The target was the putative transcriptional activator ActI from Gammaproteobacteria.

Target sequence: MKRLPPLPALHTFLITAQCCNFTRAGEQLHITQGAVSRQIAGLEEHLGYALFHRQARGLSLTEQGQALYPRIEQVFDLIGEGSSTPASAARRCKSKPRPACCAGCCPN

Starting minibinder sequence: PTLMQALRANLSKKEVALFRAFFQDDKKMDKMIRIFGRALKKVGSKEQRKLYKEAKDMDEAFMLMEAIFTQGDAKVIRAFGKLLNQ

Co-folded model of the target and the binder:
């Protein structure tokens, strides 16, 4: 049986990739920067590979992080179908924000 | 490599366990960052010490620590582990 990482850690990954900053992600998630960092490190340990490059001046997604992001985005889109909000529904079908940490993620 | 992979490559199992214990506790995160600063004072380059001193908040200091550790700076990682274990 495959073991899936915890859903909250995957959500934190999604938000962190969008913010490119552990502190900003924590503010959005209403948790501490330390909690964000712990969830990301635990997720990476579970997967066995890094999702972010930690740099002195910020975060960027690794190649593996870039590959994972759209899959996790789809997971949360599917879950969100049962709990739609007007703000989320107002975006077009492919209007989810691209990760800010990933230069060139938007081919057009 | 992941942060934990870099730590395991350079630290004992006891030192890795101590790191995880500090990492799990918000109060100990600040102490862990101060221990990292002490490691830089002992063995860090002039540039590394400058970057640490210029960090505006704990998030920047923590990101610097992760960047240096994931780059595989064995001198800094080992000094950090030794200080953590005392």
């Amino acid at each position: 049986m495959k073991r899936l990482p915890p859903l909250p850690a995957l959500h934190t990954f999604l938000i962190t990739a969008q913010c490119c900053n552990f502190t900003r992600a924590g503010e959005q998630l209403h948790i501490t920067q330390g909690a964000v960092s712990r969830q990301i490190a635990g997720l990476e340990e579970h997967l066995g590979y890094a999702l972010f490059h930690r740099q002195a001046r910020g975060l960027s997604l690794t190649e593996q992080g870039q590959a994972l992001y759209p899959r996790i985005e789809q997971v949360f889109d599917l879950i969100g179908e049962g709990s739609s909000t007007p703000a989320s529904a107002a975006r077009r079908c492919k209007s989810k924000p691209r990760p800010a940490c990933c230069a060139g993620c938007c081919p057009n | 490599p992941t942060l934990m992979q870099a730590l395991r490559a350079n630290l004992s199992k006891k030192e890795v366990a101590l790191f995880r214990a500090f990492f799990q506790d918000d109060k100990k995160m600040d102490k862990m960052i101060r221990i990292f600063g002490r490691a830089l004072k002992k063995v860090g380059s002039k540039e590394q010490r400058k970057l640490y001193k210029e960090a505006k908040d704990m998030d920047e200091a923590f990101m610097l620590m992760e960047a240096i550790f994931t780059q595989g700076d064995a001198k800094v990682i080992r000094a950090f582990g030794k200080l953590l274990n005392q």

All structures and binding effects described here were predicted by computation, and none was measured in an experiment.

The first design carried Q5->R/R8->W/R20->A. In the starting binder, Q5 hydrogen-bonded to the backbone of target G48, R8 had no steady partner, and R20, on helix 2, formed a salt bridge with target E45. Together the mutations were predicted to be very harmful. The binder could no longer be placed reliably, perhaps partly because alanine cannot pair with an acidic side chain.

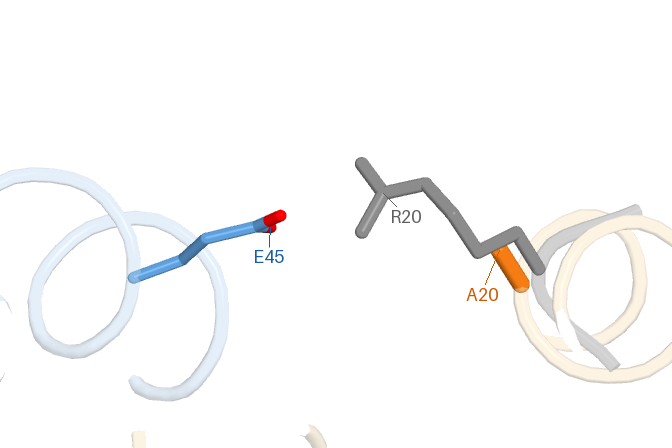
R20->A near target E45, overlaid on the starting pose, with the old side chain gray, the new one orange and target residues blue. These views use one predicted model apiece and draw its polar contacts as dashes; the text follows the consensus of the predictions, so the two can differ.

Q24->K/F62->N/Q71->G was also made from the starting binder. Q24 grazed target R38, F62 on helix 5 packed against target S37, and Q71 made no lasting contact. The modelled interface improved greatly, and this design became the baseline. K24 made a backbone hydrogen bond to target R38, N62 brushed target Q33 and S37, and G71 stayed unengaged. Binder T2 and T70 gained packing against target E44 and R54, respectively. Asparagine may have suited its polar neighbours better than phenylalanine, but no mutation was tested alone.

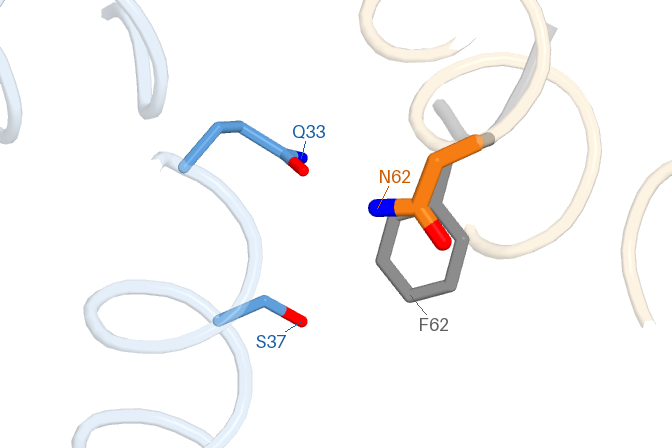
F62->N beside target Q33 and S37.

F23->Y/A67->K changed two nonpolar residues. Binder F23 lay against target S37, R38 and A41, with a backbone hydrogen bond to R38, while A67 rested on target R54 and Q55. The pair was predicted to be severely damaging. No dependable binding arrangement emerged; the lysine may have been repelled by target R54, or the added hydroxyl may have fitted poorly.

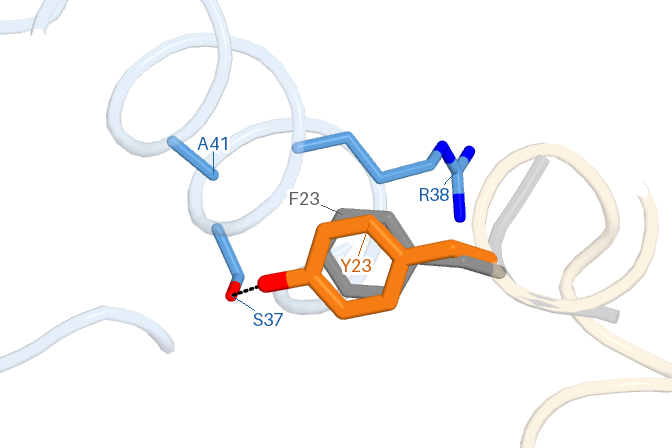
F23->Y with target S37, R38 and A41.

In R20->E/K24->E/A67->N, the replaced residues had supplied a salt bridge to target E45, a backbone hydrogen bond to target R38, and packing against target R54 and Q55. The modelled interface deteriorated sharply, leaving the binder's position uncertain. Repulsion was a likely cause, since the charge reversal at position 20 would set a glutamate opposite target E45.

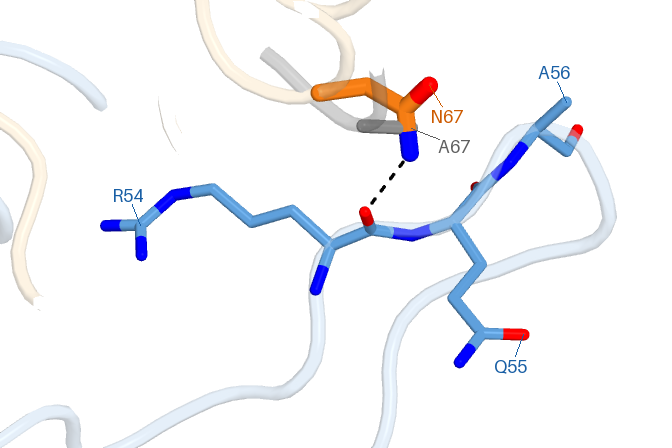
A67->N next to target R54, Q55 and A56.

D59->N/M63->L/A67->M lay entirely on helix 5. D59 hydrogen-bonded to target T23 and leaned on Q33, M63 contacted target F22, R54 and L59, and A67 met target R54 and Q55. The set was predicted to be tolerated, with essentially no net change, so the baseline was kept. N59 preserved the aspartate's contacts, L63 sat against target R54 and G58, and M67 additionally reached target A56. Binder T2 lost target A50, and T70 lost target R54. Apparently neither a charge at 59 nor a tiny residue at 67 was essential.

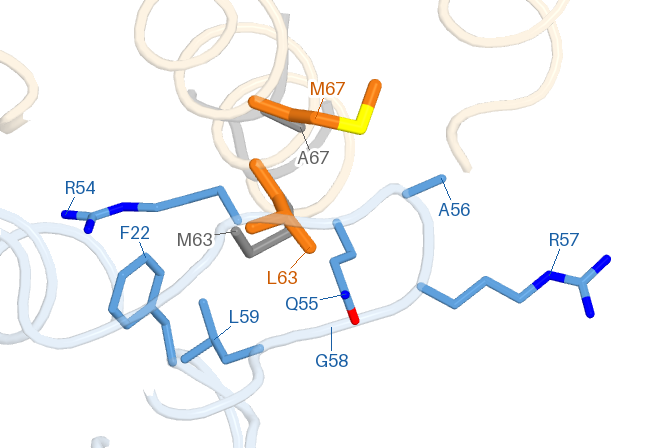
M63->L/A67->M among target F22 and R54 through L59.

The next design, R20->Q/D59->R/A67->M, altered the binder's partners for target E45, for T23 and Q33, and for R54 and Q55. It was predicted to be highly harmful, and gave no trustworthy complex. Because M67 had been accommodated before, the likelier causes were the lost charge at 20 or the long, basic side chain at 59.

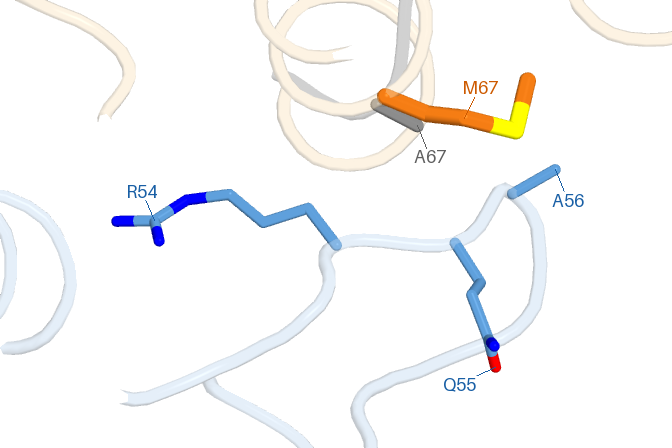
A67->M superimposed on the baseline pose, by target R54, Q55 and A56.

P1->E/L3->F/R8->Q changed the binder's N-terminal end. P1 and L3 only skimmed target A50 and A41, whereas R8 in this baseline formed a salt bridge with target E45. The modelled interface deteriorated substantially. F3 packed against target A41, but E1 found no steady partner, Q8 scarcely reached target E45, and the contacts of binder Q5 with target G48 and binder T70 with target R54 disappeared. The new packing probably could not repay the lost polar interactions.

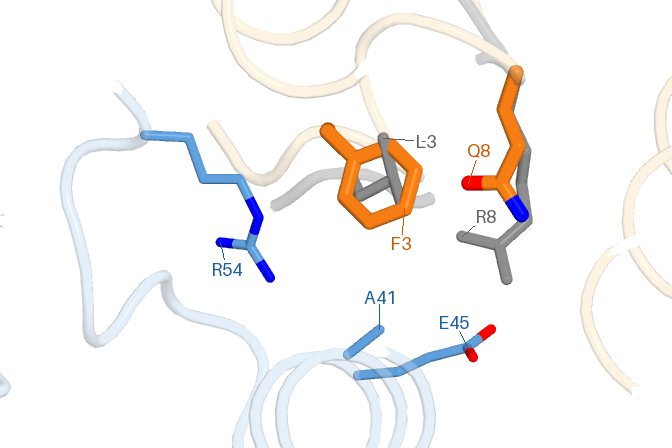
L3->F/R8->Q with target A41, E45 and R54.

N62->L/A67->N replaced an asparagine that lightly touched target Q33 and S37 and the alanine lying on target R54 and Q55. These mutations were predicted to be strongly damaging. L62 made only glancing contacts, while N67 hydrogen-bonded to the backbone of target R54 and lay against Q55 and A56. Binder D59 lost its hydrogen bond to target T23, which may have contributed, but the contacts did not readily explain so large an effect.

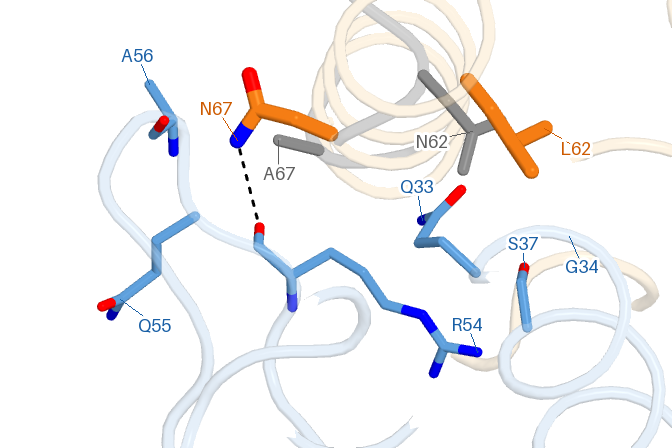
N62->L/A67->N near target Q33, S37, R54 and Q55.

K24->D/D59->Q/N62->S involved the backbone hydrogen bond to target R38, the contacts with target T23 and Q33, and the light touch on target Q33 and S37. A large deterioration of the modelled interface followed. S62 gained a hydrogen bond to target Q33, but D24 and Q59 merely packed against target R38 and Q33, and binder M29 came away from target G34. The hydrogen bonds lost plausibly outweighed the gain.

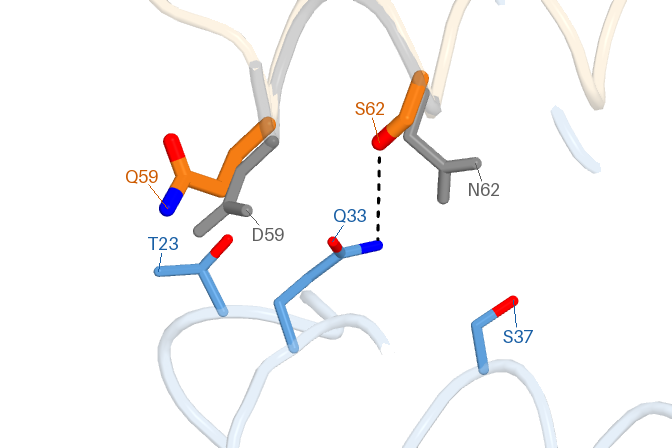
D59->Q/N62->S facing target T23, Q33 and S37.

F23->L/E66->K/A67->N replaced the ring over target S37, R38 and A41, a glutamate that hydrogen-bonded to target S37 and formed a salt bridge with R54, and the alanine beside target R54 and Q55. The combination was predicted to be very harmful. The binder had no well-defined placement, possibly because lysine at 66 turned attraction to target R54 into repulsion.

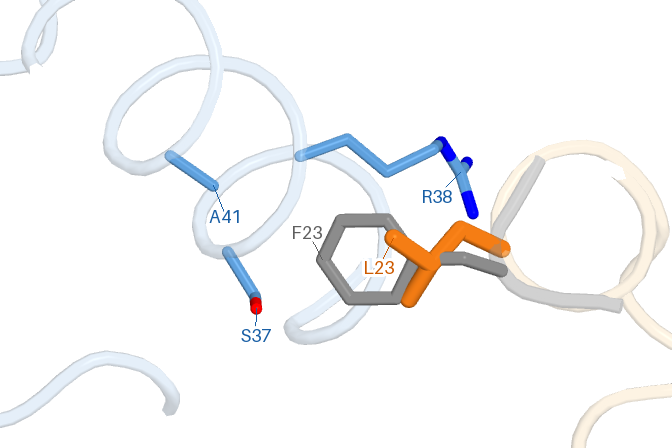
F23->L laid over the baseline pose, with target S37, R38 and A41.

D25->Q/E66->S changed a loop residue at the fringe of target R38 and the glutamate linking target S37 and R54. The modelled interface deteriorated markedly. Q25 remained peripheral, and S66 touched target R54 without the salt bridge or the hydrogen bond to S37. Binder F23, M29 and A67 also lost packing against target S37, G34 and R54, respectively. Being short and neutral, serine probably could not anchor helix 5 as glutamate had.

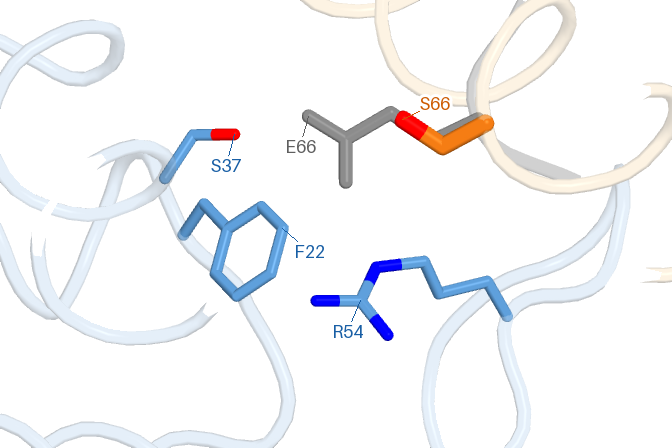
E66->S amid target F22, S37 and R54.

P1->Q/M63->Y exchanged the proline that grazed target A50 and the methionine resting on target F22, R54 and L59. The pair was predicted to be advantageous and was carried forward as the baseline. Q1 still only grazed target A50, whereas Y63 packed against target R54 and Q55 and hydrogen-bonded to the backbone of Q55 and G58. Binder D59 traded its bond to target T23 for a backbone hydrogen bond to target Q33, which binder N62 now also bonded; E66 lost its packing against target R54 but kept the salt bridge. Tyrosine's ring and hydroxyl seemed suited to the target's strands, although this mutation was not isolated.

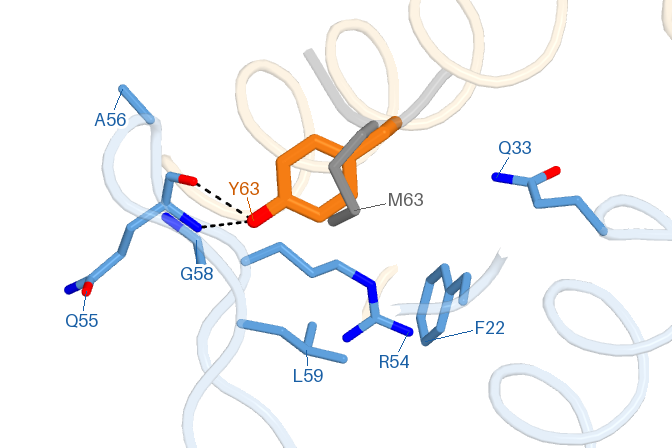
M63->Y with target F22, R54, Q55, G58 and L59.

F23->Y/D25->Y revisited the phenylalanine on target S37, R38 and A41 and the aspartate just within reach of target R38. This design was predicted to be highly damaging. Y23 added hydrogen bonding to target S37, Y25 stayed marginal, and binder M29 met target R38, while D59 lost its backbone hydrogen bond to target Q33. These contacts offered no clear explanation, though both designs containing Y23 fared badly, suggesting a cost to burying its hydroxyl.

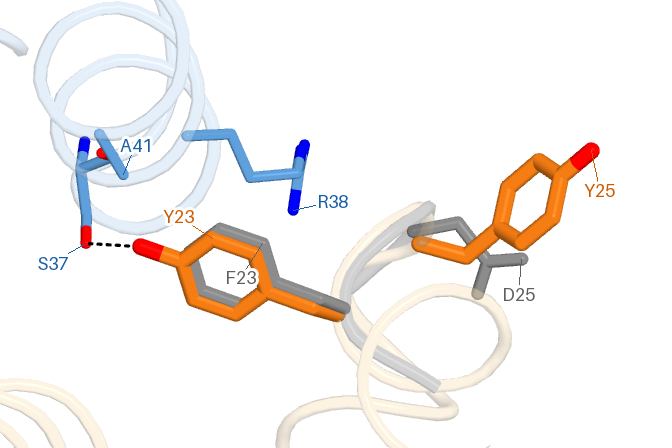
F23->Y/D25->Y around target S37, R38 and A41.

D26->Q/E66->Q turned two acids into amides. D26, on helix 3, hydrogen-bonded to target T32 and formed a salt bridge with R38; E66 did likewise with target S37 and R54. The modelled interface deteriorated greatly. Q26 hardly reached target T32, G34 and R38, Q66 hydrogen-bonded to target S37 and R54, and binder K24 lost its backbone bond to target R38. New contacts from binder N62 to target S37 and binder Y63 to target F22 apparently could not replace the charge pairing.

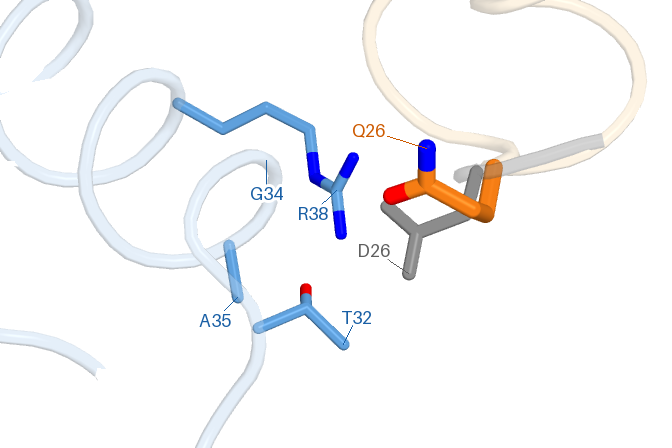
D26->Q near target T32, G34, A35 and R38.

R20->I/D25->S/D26->L replaced the binder's salt-bridge partners at 20 and 26, for target E45 and R38, along with the loop aspartate that skirted R38. The mutations were predicted to be severely harmful. No reliable bound structure was obtained, presumably because hydrophobic side chains could not satisfy those charged target residues.

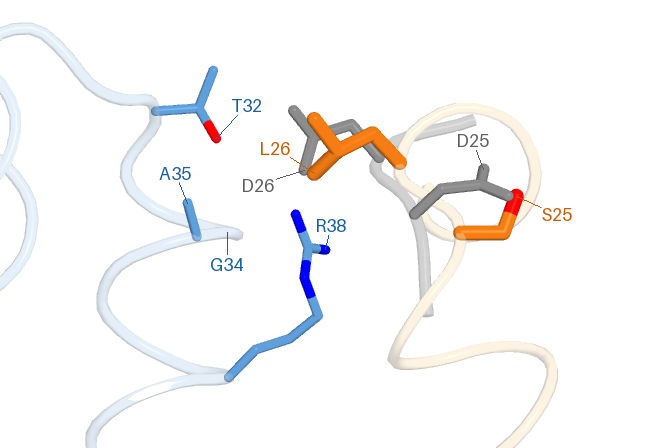
D25->S/D26->L overlaid on the baseline pose, with target T32, G34, A35 and R38.

D26->E/E66->D kept the charges but swapped the lengths of the acids that engaged target T32 and R38, and target S37 and R54. The modelled interface deteriorated steeply. E26 retained the aspartate's contacts, and D66 paired with target R54 but no longer bonded to S37. Binder Y63 gained packing against target F22, yet K24 and D59 lost their backbone hydrogen bonds and M29 left target G34. Maintaining the salt bridges at altered lengths may have pulled neighbouring contacts out of register.

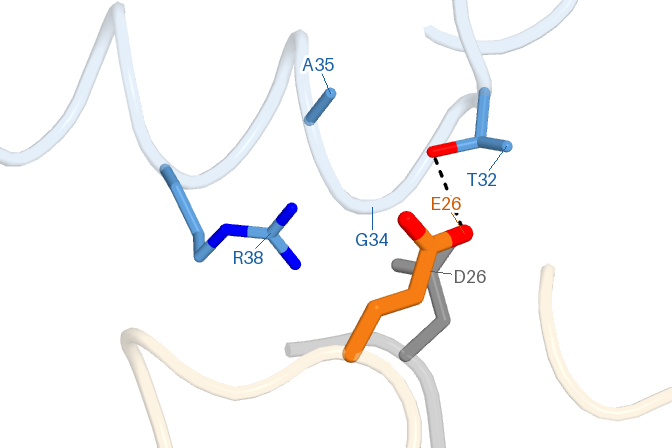
D26->E beside target T32, G34, A35 and R38.

The best design overall combined Q24->K/F62->N/Q71->G with P1->Q/M63->Y. Its interface was confidently modelled and greatly improved over the start.

Final sequence: QTLMQALRANLSKKEVALFRAFFKDDKKMDKMIRIFGRALKKVGSKEQRKLYKEAKDMDEANYLMEAIFTGGDAKVIRAFGKLLNQ

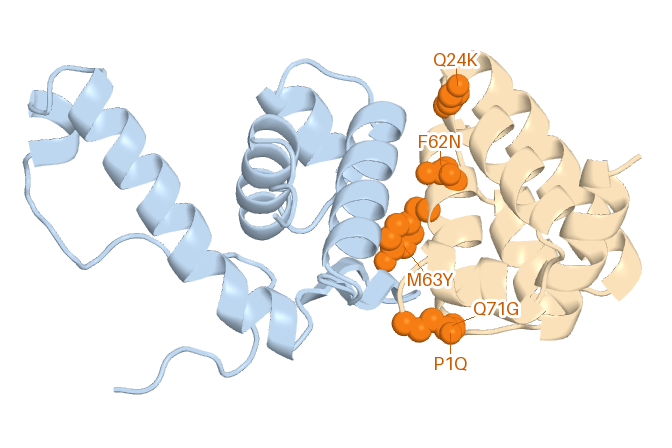
The whole final complex, with the target pale blue, the binder pale orange and side chains that differ from the start as orange spheres.

The predictions favored a binder that matched the target's charges: arginines at 8 and 20 for target E45, aspartate at 26 for target T32 and R38, and glutamate at 66 for target S37 and R54. They also favored phenylalanine at 23 against the target helix bearing S37, R38 and A41, and tyrosine at 63 against the strand residues R54, Q55 and G58. Binder K24 added a backbone hydrogen bond to target R38, compact polar residues at 59 and 62 met target Q33, and T2 and Q5 held the target loop from G48 to A50. Alanine served at 67, where methionine was tolerated in one combination.

The predictions argued against neutralizing or reversing the salt bridges, swapping the lengths of the acids at 26 and 66, replacing F23, or putting asparagine or lysine at 67. Since every design carried several mutations, these preferences for individual positions remained inferences.